User: What is the target?

Expert: It is the U-box domain of PUB22, an E3 ubiquitin-protein ligase from Arabidopsis thaliana.

User: The target sequence is: EIPSFFLCPISLDIMKDPVIVSTGITYDRESIEKWLFSGKKNSCPVTKQVITETDLTPNHTLRRLIQSWCTLNASY

The starting antibody Fv is: VH: QVQLVQSGAEVKKPGASVKVSCKASGYDDDFYFMHWVRQAPGQRLEWMGWIRLDNGKTRYSQKFQDRVTITRDTSTTTAYMELSSLRSEDTAVYYCALGEVGRSGGGLNIWGQGTMVTVSS VL: DIVMTQSPDSLAVSLGERATINCKSSQSLLWENTNKYYLAWYQQKPGQPPNLLIYWASTRASGVPDRFSGSGSGTDFTLTISSLQAEDVAVYYCHQSYSEPYTFGGGTKVEIK

Computed backbone of the complex, before any changes:
Amino acid sequence: EIPSFFLCPISLDIMKDPVIVSTGITYDRESIEKWLFSGKKNSCPVTKQVITETDLTPNHTLRRLIQSWCTLNASY
Amino acid sequence: QVQLVQSGAEVKKPGASVKVSCKASGYDDDFYFMHWVRQAPGQRLEWMGWIRLDNGKTRYSQKFQDRVTITRDTSTTTAYMELSSLRSEDTAVYYCALGEVGRSGGGLNIWGQGTMVTVSS
Amino acid sequence: DIVMTQSPDSLAVSLGERATINCKSSQSLLWENTNKYYLAWYQQKPGQPPNLLIYWASTRASGVPDRFSGSGSGTDFTLTISSLQAEDVAVYYCHQSYSEPYTFGGGTKVEIK
């Protein structure tokens, strides 16, 4: 039921703060920061290419789409 | 290198419960999701659910939702799968398996040796 | 639930010859965010757990011989063993991890002719 593009590839949860990394993949901020900072990783989980926390760009359009979808479906 | 070692074979009567353990050794944070998969004799593999090892969050296949409980003990790096109200059709080999972080890994690359659970009267 | 249909149910192939196994899903396995197909292939020998061969439809898992390859897109996927060896006798399963519940194909038993 939940559109797959709204799910974080790391957590499998609906993203609250979607951010785009330099490889073009969108993750939830909390999840990708945990991966990079707490996990001491320096690469995109999907592409394996090197990224850093300074390369996290908010995906404002996706955030608004997710918020709109959640409002229409009330239970999210 | 991560290894998964499961508890031994079990024989149960209908209506009982079984709790299978799966101990991870050599664990690192790349293995966030532990899955449980079963295989009845001569049949295909069947996914039962997963648990996130970092926070204990679970998801279950709807088929098993009312009867399965997956838990973990972080102090021993052990996960448990409990299946209640057993029936003869629950006779199967039960596997634990690790998948890398969410969907980023794409496959189940570490498997336990399997635990045979036989349900007979 | 996504239905995974494998063909054939069994396959006999001469040593050194090509084996081809097909898998069809009841819906697309493409996750647009990652641009990956969440389709995997597993090998299982009697009395053993499954062994991951291929993930993301075409990516070979670590330690898997080059003779194993995966291809396909959308809903149609293929596992190819380019030159069958004696140790390749097993049952092969496709598996989708796109949508819960994750589901397996019915398996294809590969034997030496």

Where do they meet?

Expert: Numbering runs sequentially along each chain, not by an antibody scheme. The modelled site includes a nonpolar patch of target F5, P9, I10, L12 and V46, alongside charged D13, K34 and K41. Every structure here is predicted, and each effect is a computed assessment of the interface, not a measurement. Each variant is compared with the template, the best design so far.

User: Does F to G at VH position 33, in CDR-H1, weaken or strengthen binding?

Expert: Neither; predicted binding is about steady. Glycine gives up the ring's contact with target L12, and VH W50 and R59 lose that residue too. New hydrogen bonds, including one from VH R52 to the target I10 backbone, may compensate. The template stays unchanged.

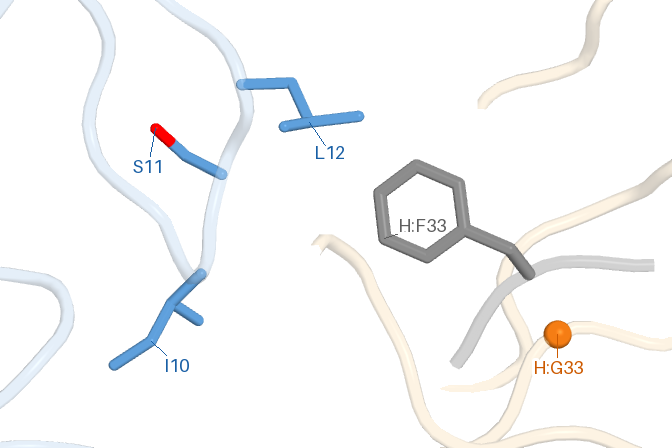
F to G at VH position 33, with the old side chain gray, the new residue orange, and target I10, S11 and L12 blue. Dashes in these pictures mark polar contacts in a single prediction; the description keeps to bonds found in a majority of the models.

User: Does T to E at VL position 34, in CDR-L1, sacrifice binding strength?

Expert: Yes, a great deal of predicted strength is lost. Threonine rests against target P9 and V46, whereas glutamate lies against I25 and V46. Nearby, VL W31 leaves target L7 and P9, and VL N33 loses its hydrogen bond to target T26. The longer side chain seems to unsettle the loop, so threonine stays.

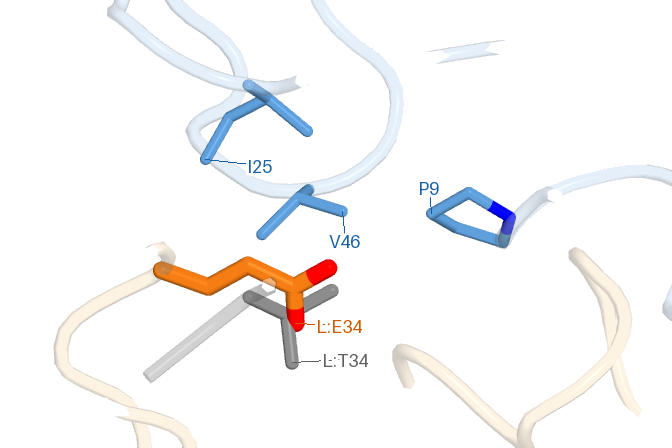
T to E at VL position 34, with target P9, I25 and V46.

User: Is R to E at VH position 59, in CDR-H2, a favourable change?

Expert: No, it is predicted to be unfavourable. Arginine donates a hydrogen bond to the target L12 backbone, while glutamate finds no lasting partner. It also puts a negative charge near target D13, which may repel it.

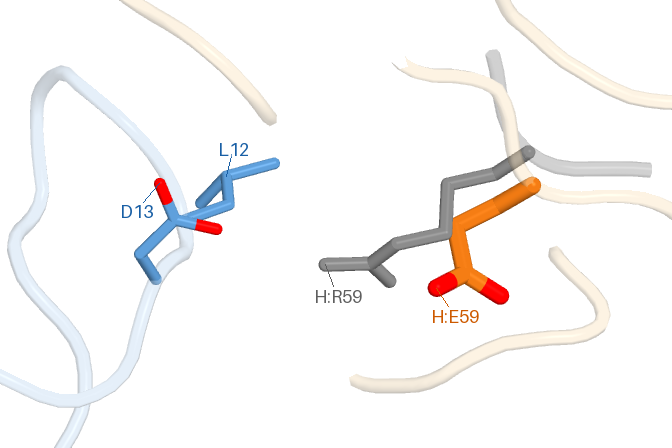
R to E at VH position 59, with target L12 and D13.

User: Does T to M at VL position 34 weaken or strengthen binding?

Expert: It greatly weakens predicted binding. The variant cannot be placed reliably, so what replaces threonine's contacts with target P9 and V46 is unknown. Methionine is uncharged, which suggests that charge alone does not explain the glutamate result.

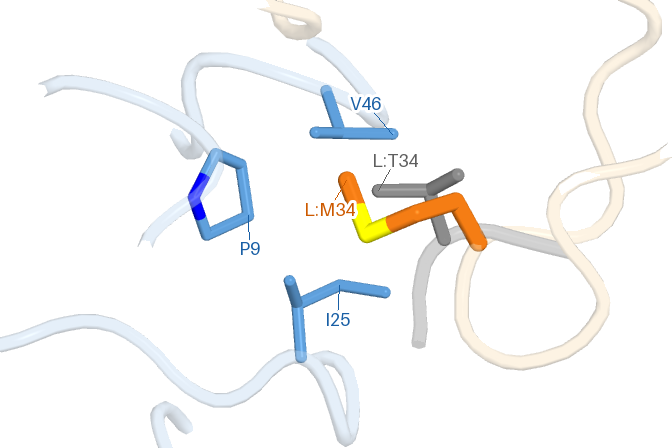
T to M at VL position 34, with target P9, I25 and V46.

User: Does G to R at VH position 102, in CDR-H3, cost binding strength?

Expert: Yes, the predicted cost is large. Glycine's backbone forms a hydrogen bond with that of target I10, and with arginine the arrangement of the complex becomes uncertain. Such a close approach may leave no room for a large side chain, or may need glycine's flexibility.

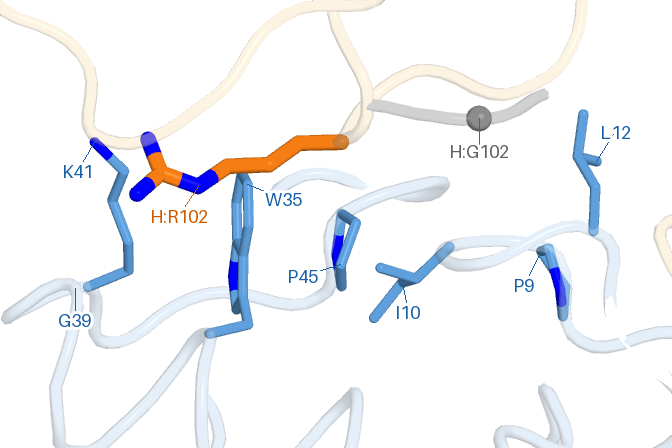
G to R at VH position 102, laid onto the template's pose, with target residues including P9, I10 and W35.

User: Could you say whether N to G at VL position 33, in CDR-L1, is favourable?

Expert: It is unfavourable in the prediction. Asparagine sits against target F5 and T26 and hydrogen-bonds to the T26 backbone. Glycine only grazes target S4, F5 and I25, and CDR-H3 loses packing against target L12, W35 and V46. The asparagine probably helps seat more than its own loop.

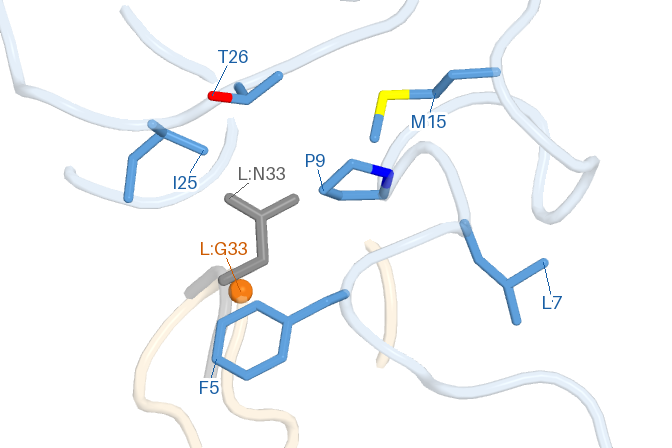
N to G at VL position 33, with target residues including F5, I25 and T26.

User: Does T to L at VL position 34 strengthen binding or weaken it?

Expert: It weakens predicted binding sharply. Threonine's fit against target P9 and V46 gives way to a structure too uncertain to interpret. Leucine might seem suited to these nonpolar partners, but threonine's compact shape or its hydroxyl apparently matters more than hydrophobicity.

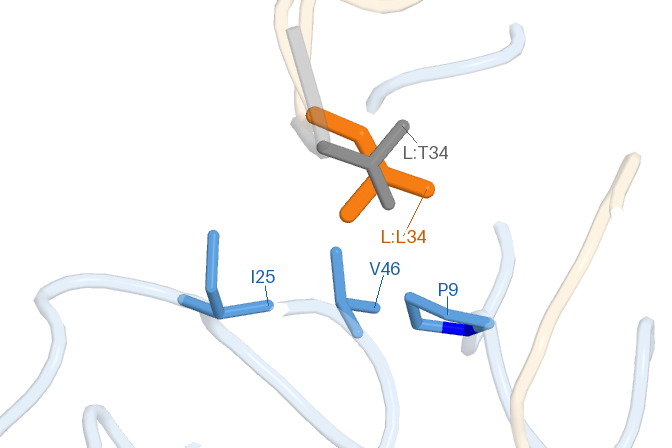
T to L at VL position 34, with target P9, I25 and V46.

User: Does D to W at VH position 29, in CDR-H1, sacrifice strength?

Expert: Yes, computed strength falls. Aspartate forms a salt bridge with target K41, while tryptophan makes no consistent contact. VH F31 now leans on that lysine, but contacts with target L12, T26 and V46 are lost elsewhere. The new packing seems a poor substitute for the charge pair.

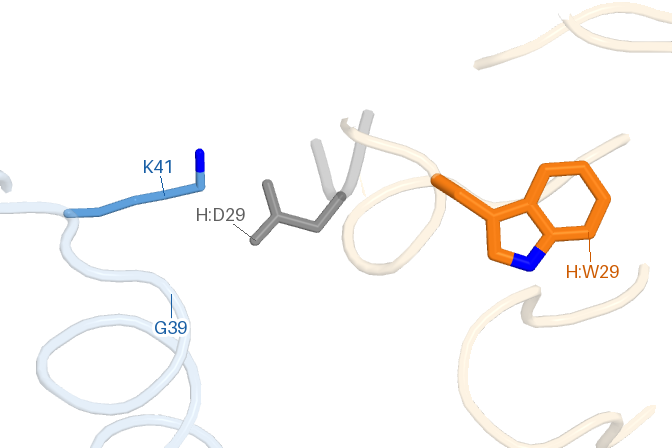
D to W at VH position 29, with target G39 and K41.

User: Is R to Q at VH position 59 favourable for binding?

Expert: It is predicted to be neutral, so the starting design remains the template. Like glutamate, glutamine loses the hydrogen bond to target L12. Since the two are similar in size, this points to negative charge as glutamate's problem and suggests that the bond is dispensable.

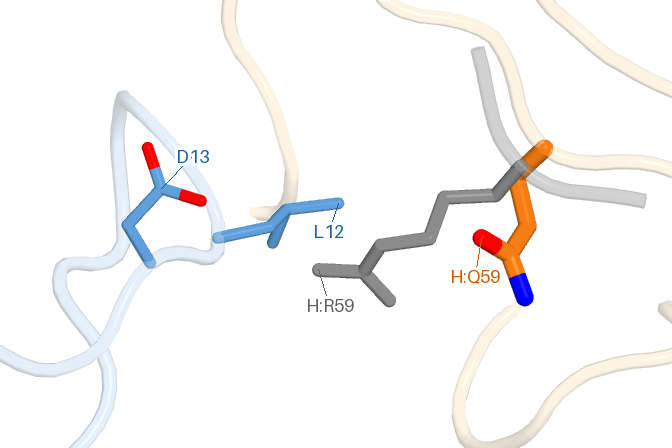
R to Q at VH position 59, with target L12 and D13.

User: Does R to V at VH position 103, in CDR-H3, weaken or strengthen binding?

Expert: It strengthens predicted binding, and this variant becomes the template. Arginine lies against target L12 and shares a backbone hydrogen bond with target P9, whereas valine merely brushes target P45. Neighbouring VH residues also lose packing against target W35, P45 and V46. The contacts do not explain the gain.

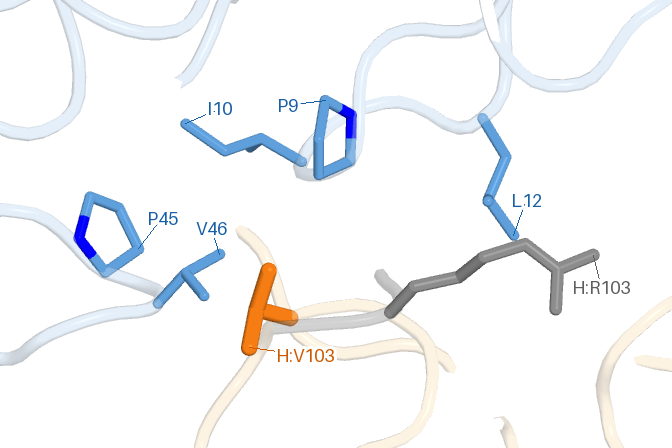
R to V at VH position 103, with target residues including P9, L12 and P45.

User: Does F to I at VH position 33 give up binding strength?

Expert: No, predicted strength is about preserved. In this template phenylalanine touches target S11 and L12, and isoleucine retains only L12. Together with the glycine result, this suggests a tolerant position. The template keeps phenylalanine.

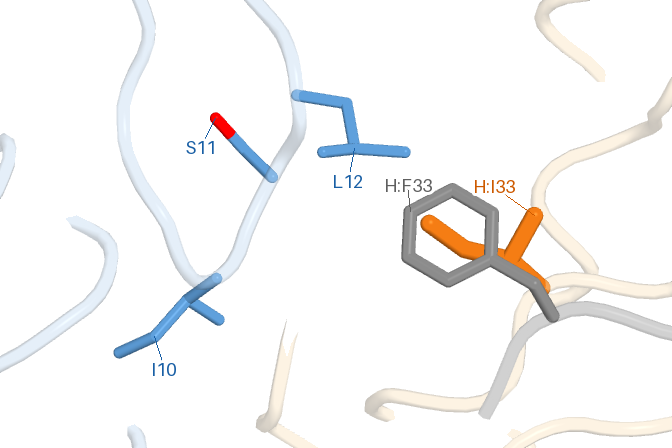
F to I at VH position 33, with target I10, S11 and L12.

User: Would T to K at VL position 34 be favourable?

Expert: No, it is predicted to be strongly unfavourable. Lysine meets target G24 and I25 instead of P9 and V46. VL W31 shifts from target S4 and L7 to I25 and V46, and VL N33 loses its hydrogen bond to target T26. Acidic, basic and nonpolar replacements all fare badly, so their extra length is a plausible common cause.

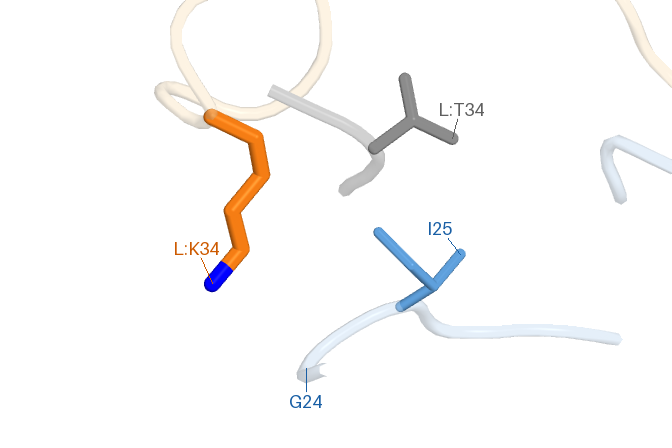
T to K at VL position 34, with the template laid onto the new pose beside target G24 and I25.

User: Does W to N at VL position 31, in CDR-L1, weaken or strengthen binding?

Expert: It strengthens modelled binding and joins VH V103 in the template. Tryptophan covers target S4, L7 and L12, while asparagine only just reaches S4. However, VL E32 gains a backbone hydrogen bond to target S4, and VL N33 gains a bond to the target L7 backbone. Removing the bulky ring may let the loop settle into these polar contacts.

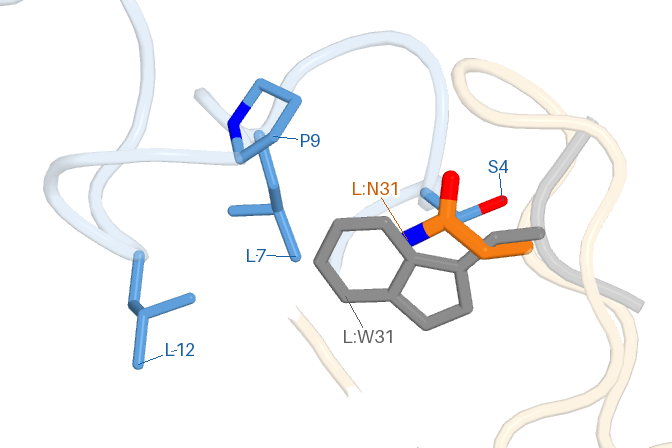
W to N at VL position 31, with target S4, L7, P9 and L12.

User: Does V to A at VH position 101, in CDR-H3, sacrifice strength?

Expert: No, expected strength is roughly unchanged. Valine rests on target I10, and alanine only skims P9 and I10, so that packing probably contributes little. Valine stays in the template.

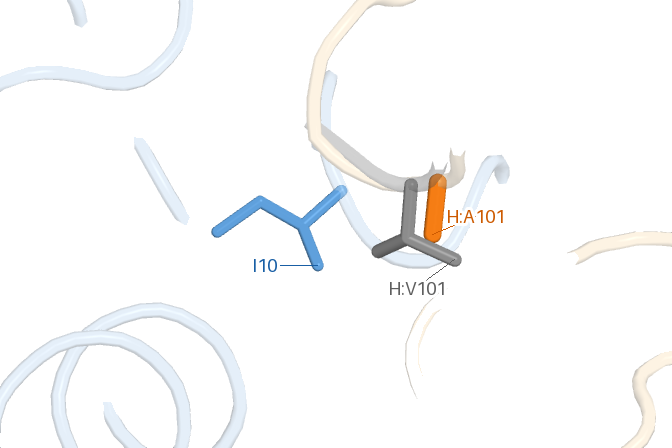
V to A at VH position 101, with target I10.

User: Is S to G at VH position 104, in CDR-H3, a favourable change?

Expert: Yes, it is predicted to be favourable, and it is carried forward. Serine's packing against target P9 becomes a hydrogen bond between the two backbones, although VH W50 loses contact with target L12. Glycine's flexibility may allow the geometry that this bond needs.

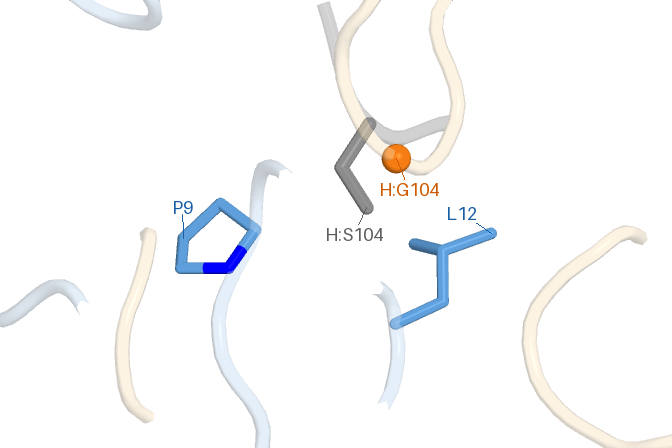
S to G at VH position 104, with target P9 and L12.

User: Which design is best overall?

Expert: It combines R to V at VH position 103, S to G at VH position 104 and W to N at VL position 31. Its predicted binding is far better than the starting design's, and its interface is modelled with confidence.

Its sequence is: VH: QVQLVQSGAEVKKPGASVKVSCKASGYDDDFYFMHWVRQAPGQRLEWMGWIRLDNGKTRYSQKFQDRVTITRDTSTTTAYMELSSLRSEDTAVYYCALGEVGVGGGGLNIWGQGTMVTVSS VL: DIVMTQSPDSLAVSLGERATINCKSSQSLLNENTNKYYLAWYQQKPGQPPNLLIYWASTRASGVPDRFSGSGSGTDFTLTISSLQAEDVAVYYCHQSYSEPYTFGGGTKVEIK

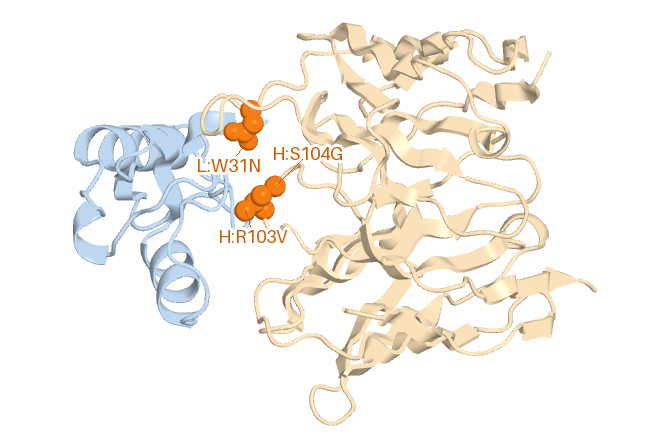
The whole final complex, with the target pale blue, the binder pale orange and the changed side chains as orange spheres.

User: What does this target want from a binder?

Expert: The predictions favour compact loop residues that hydrogen-bond to the target's backbone. In VL, that means threonine at 34 against target P9 and V46, asparagine at 33 bonding to target L7 and T26, and asparagine over tryptophan at 31. In VH, they favour glycine at 102 and 104, with valine over arginine at 103.

Complementary charges complete the modelled interface: VH D29 pairs with target K41, VH D54 with target K34, and VH K57 and R59 with target D13, though no variant tests VH 54 or 57. VH 33 and 101 tolerate smaller side chains, and VH 59 accepts glutamine.

The predictions argue against stripping the side chain from VL 33, trading the VH 29 acid for a bulky ring, or placing an acid at VH 59. Above all, they disfavour long side chains at VL 34 and VH 102.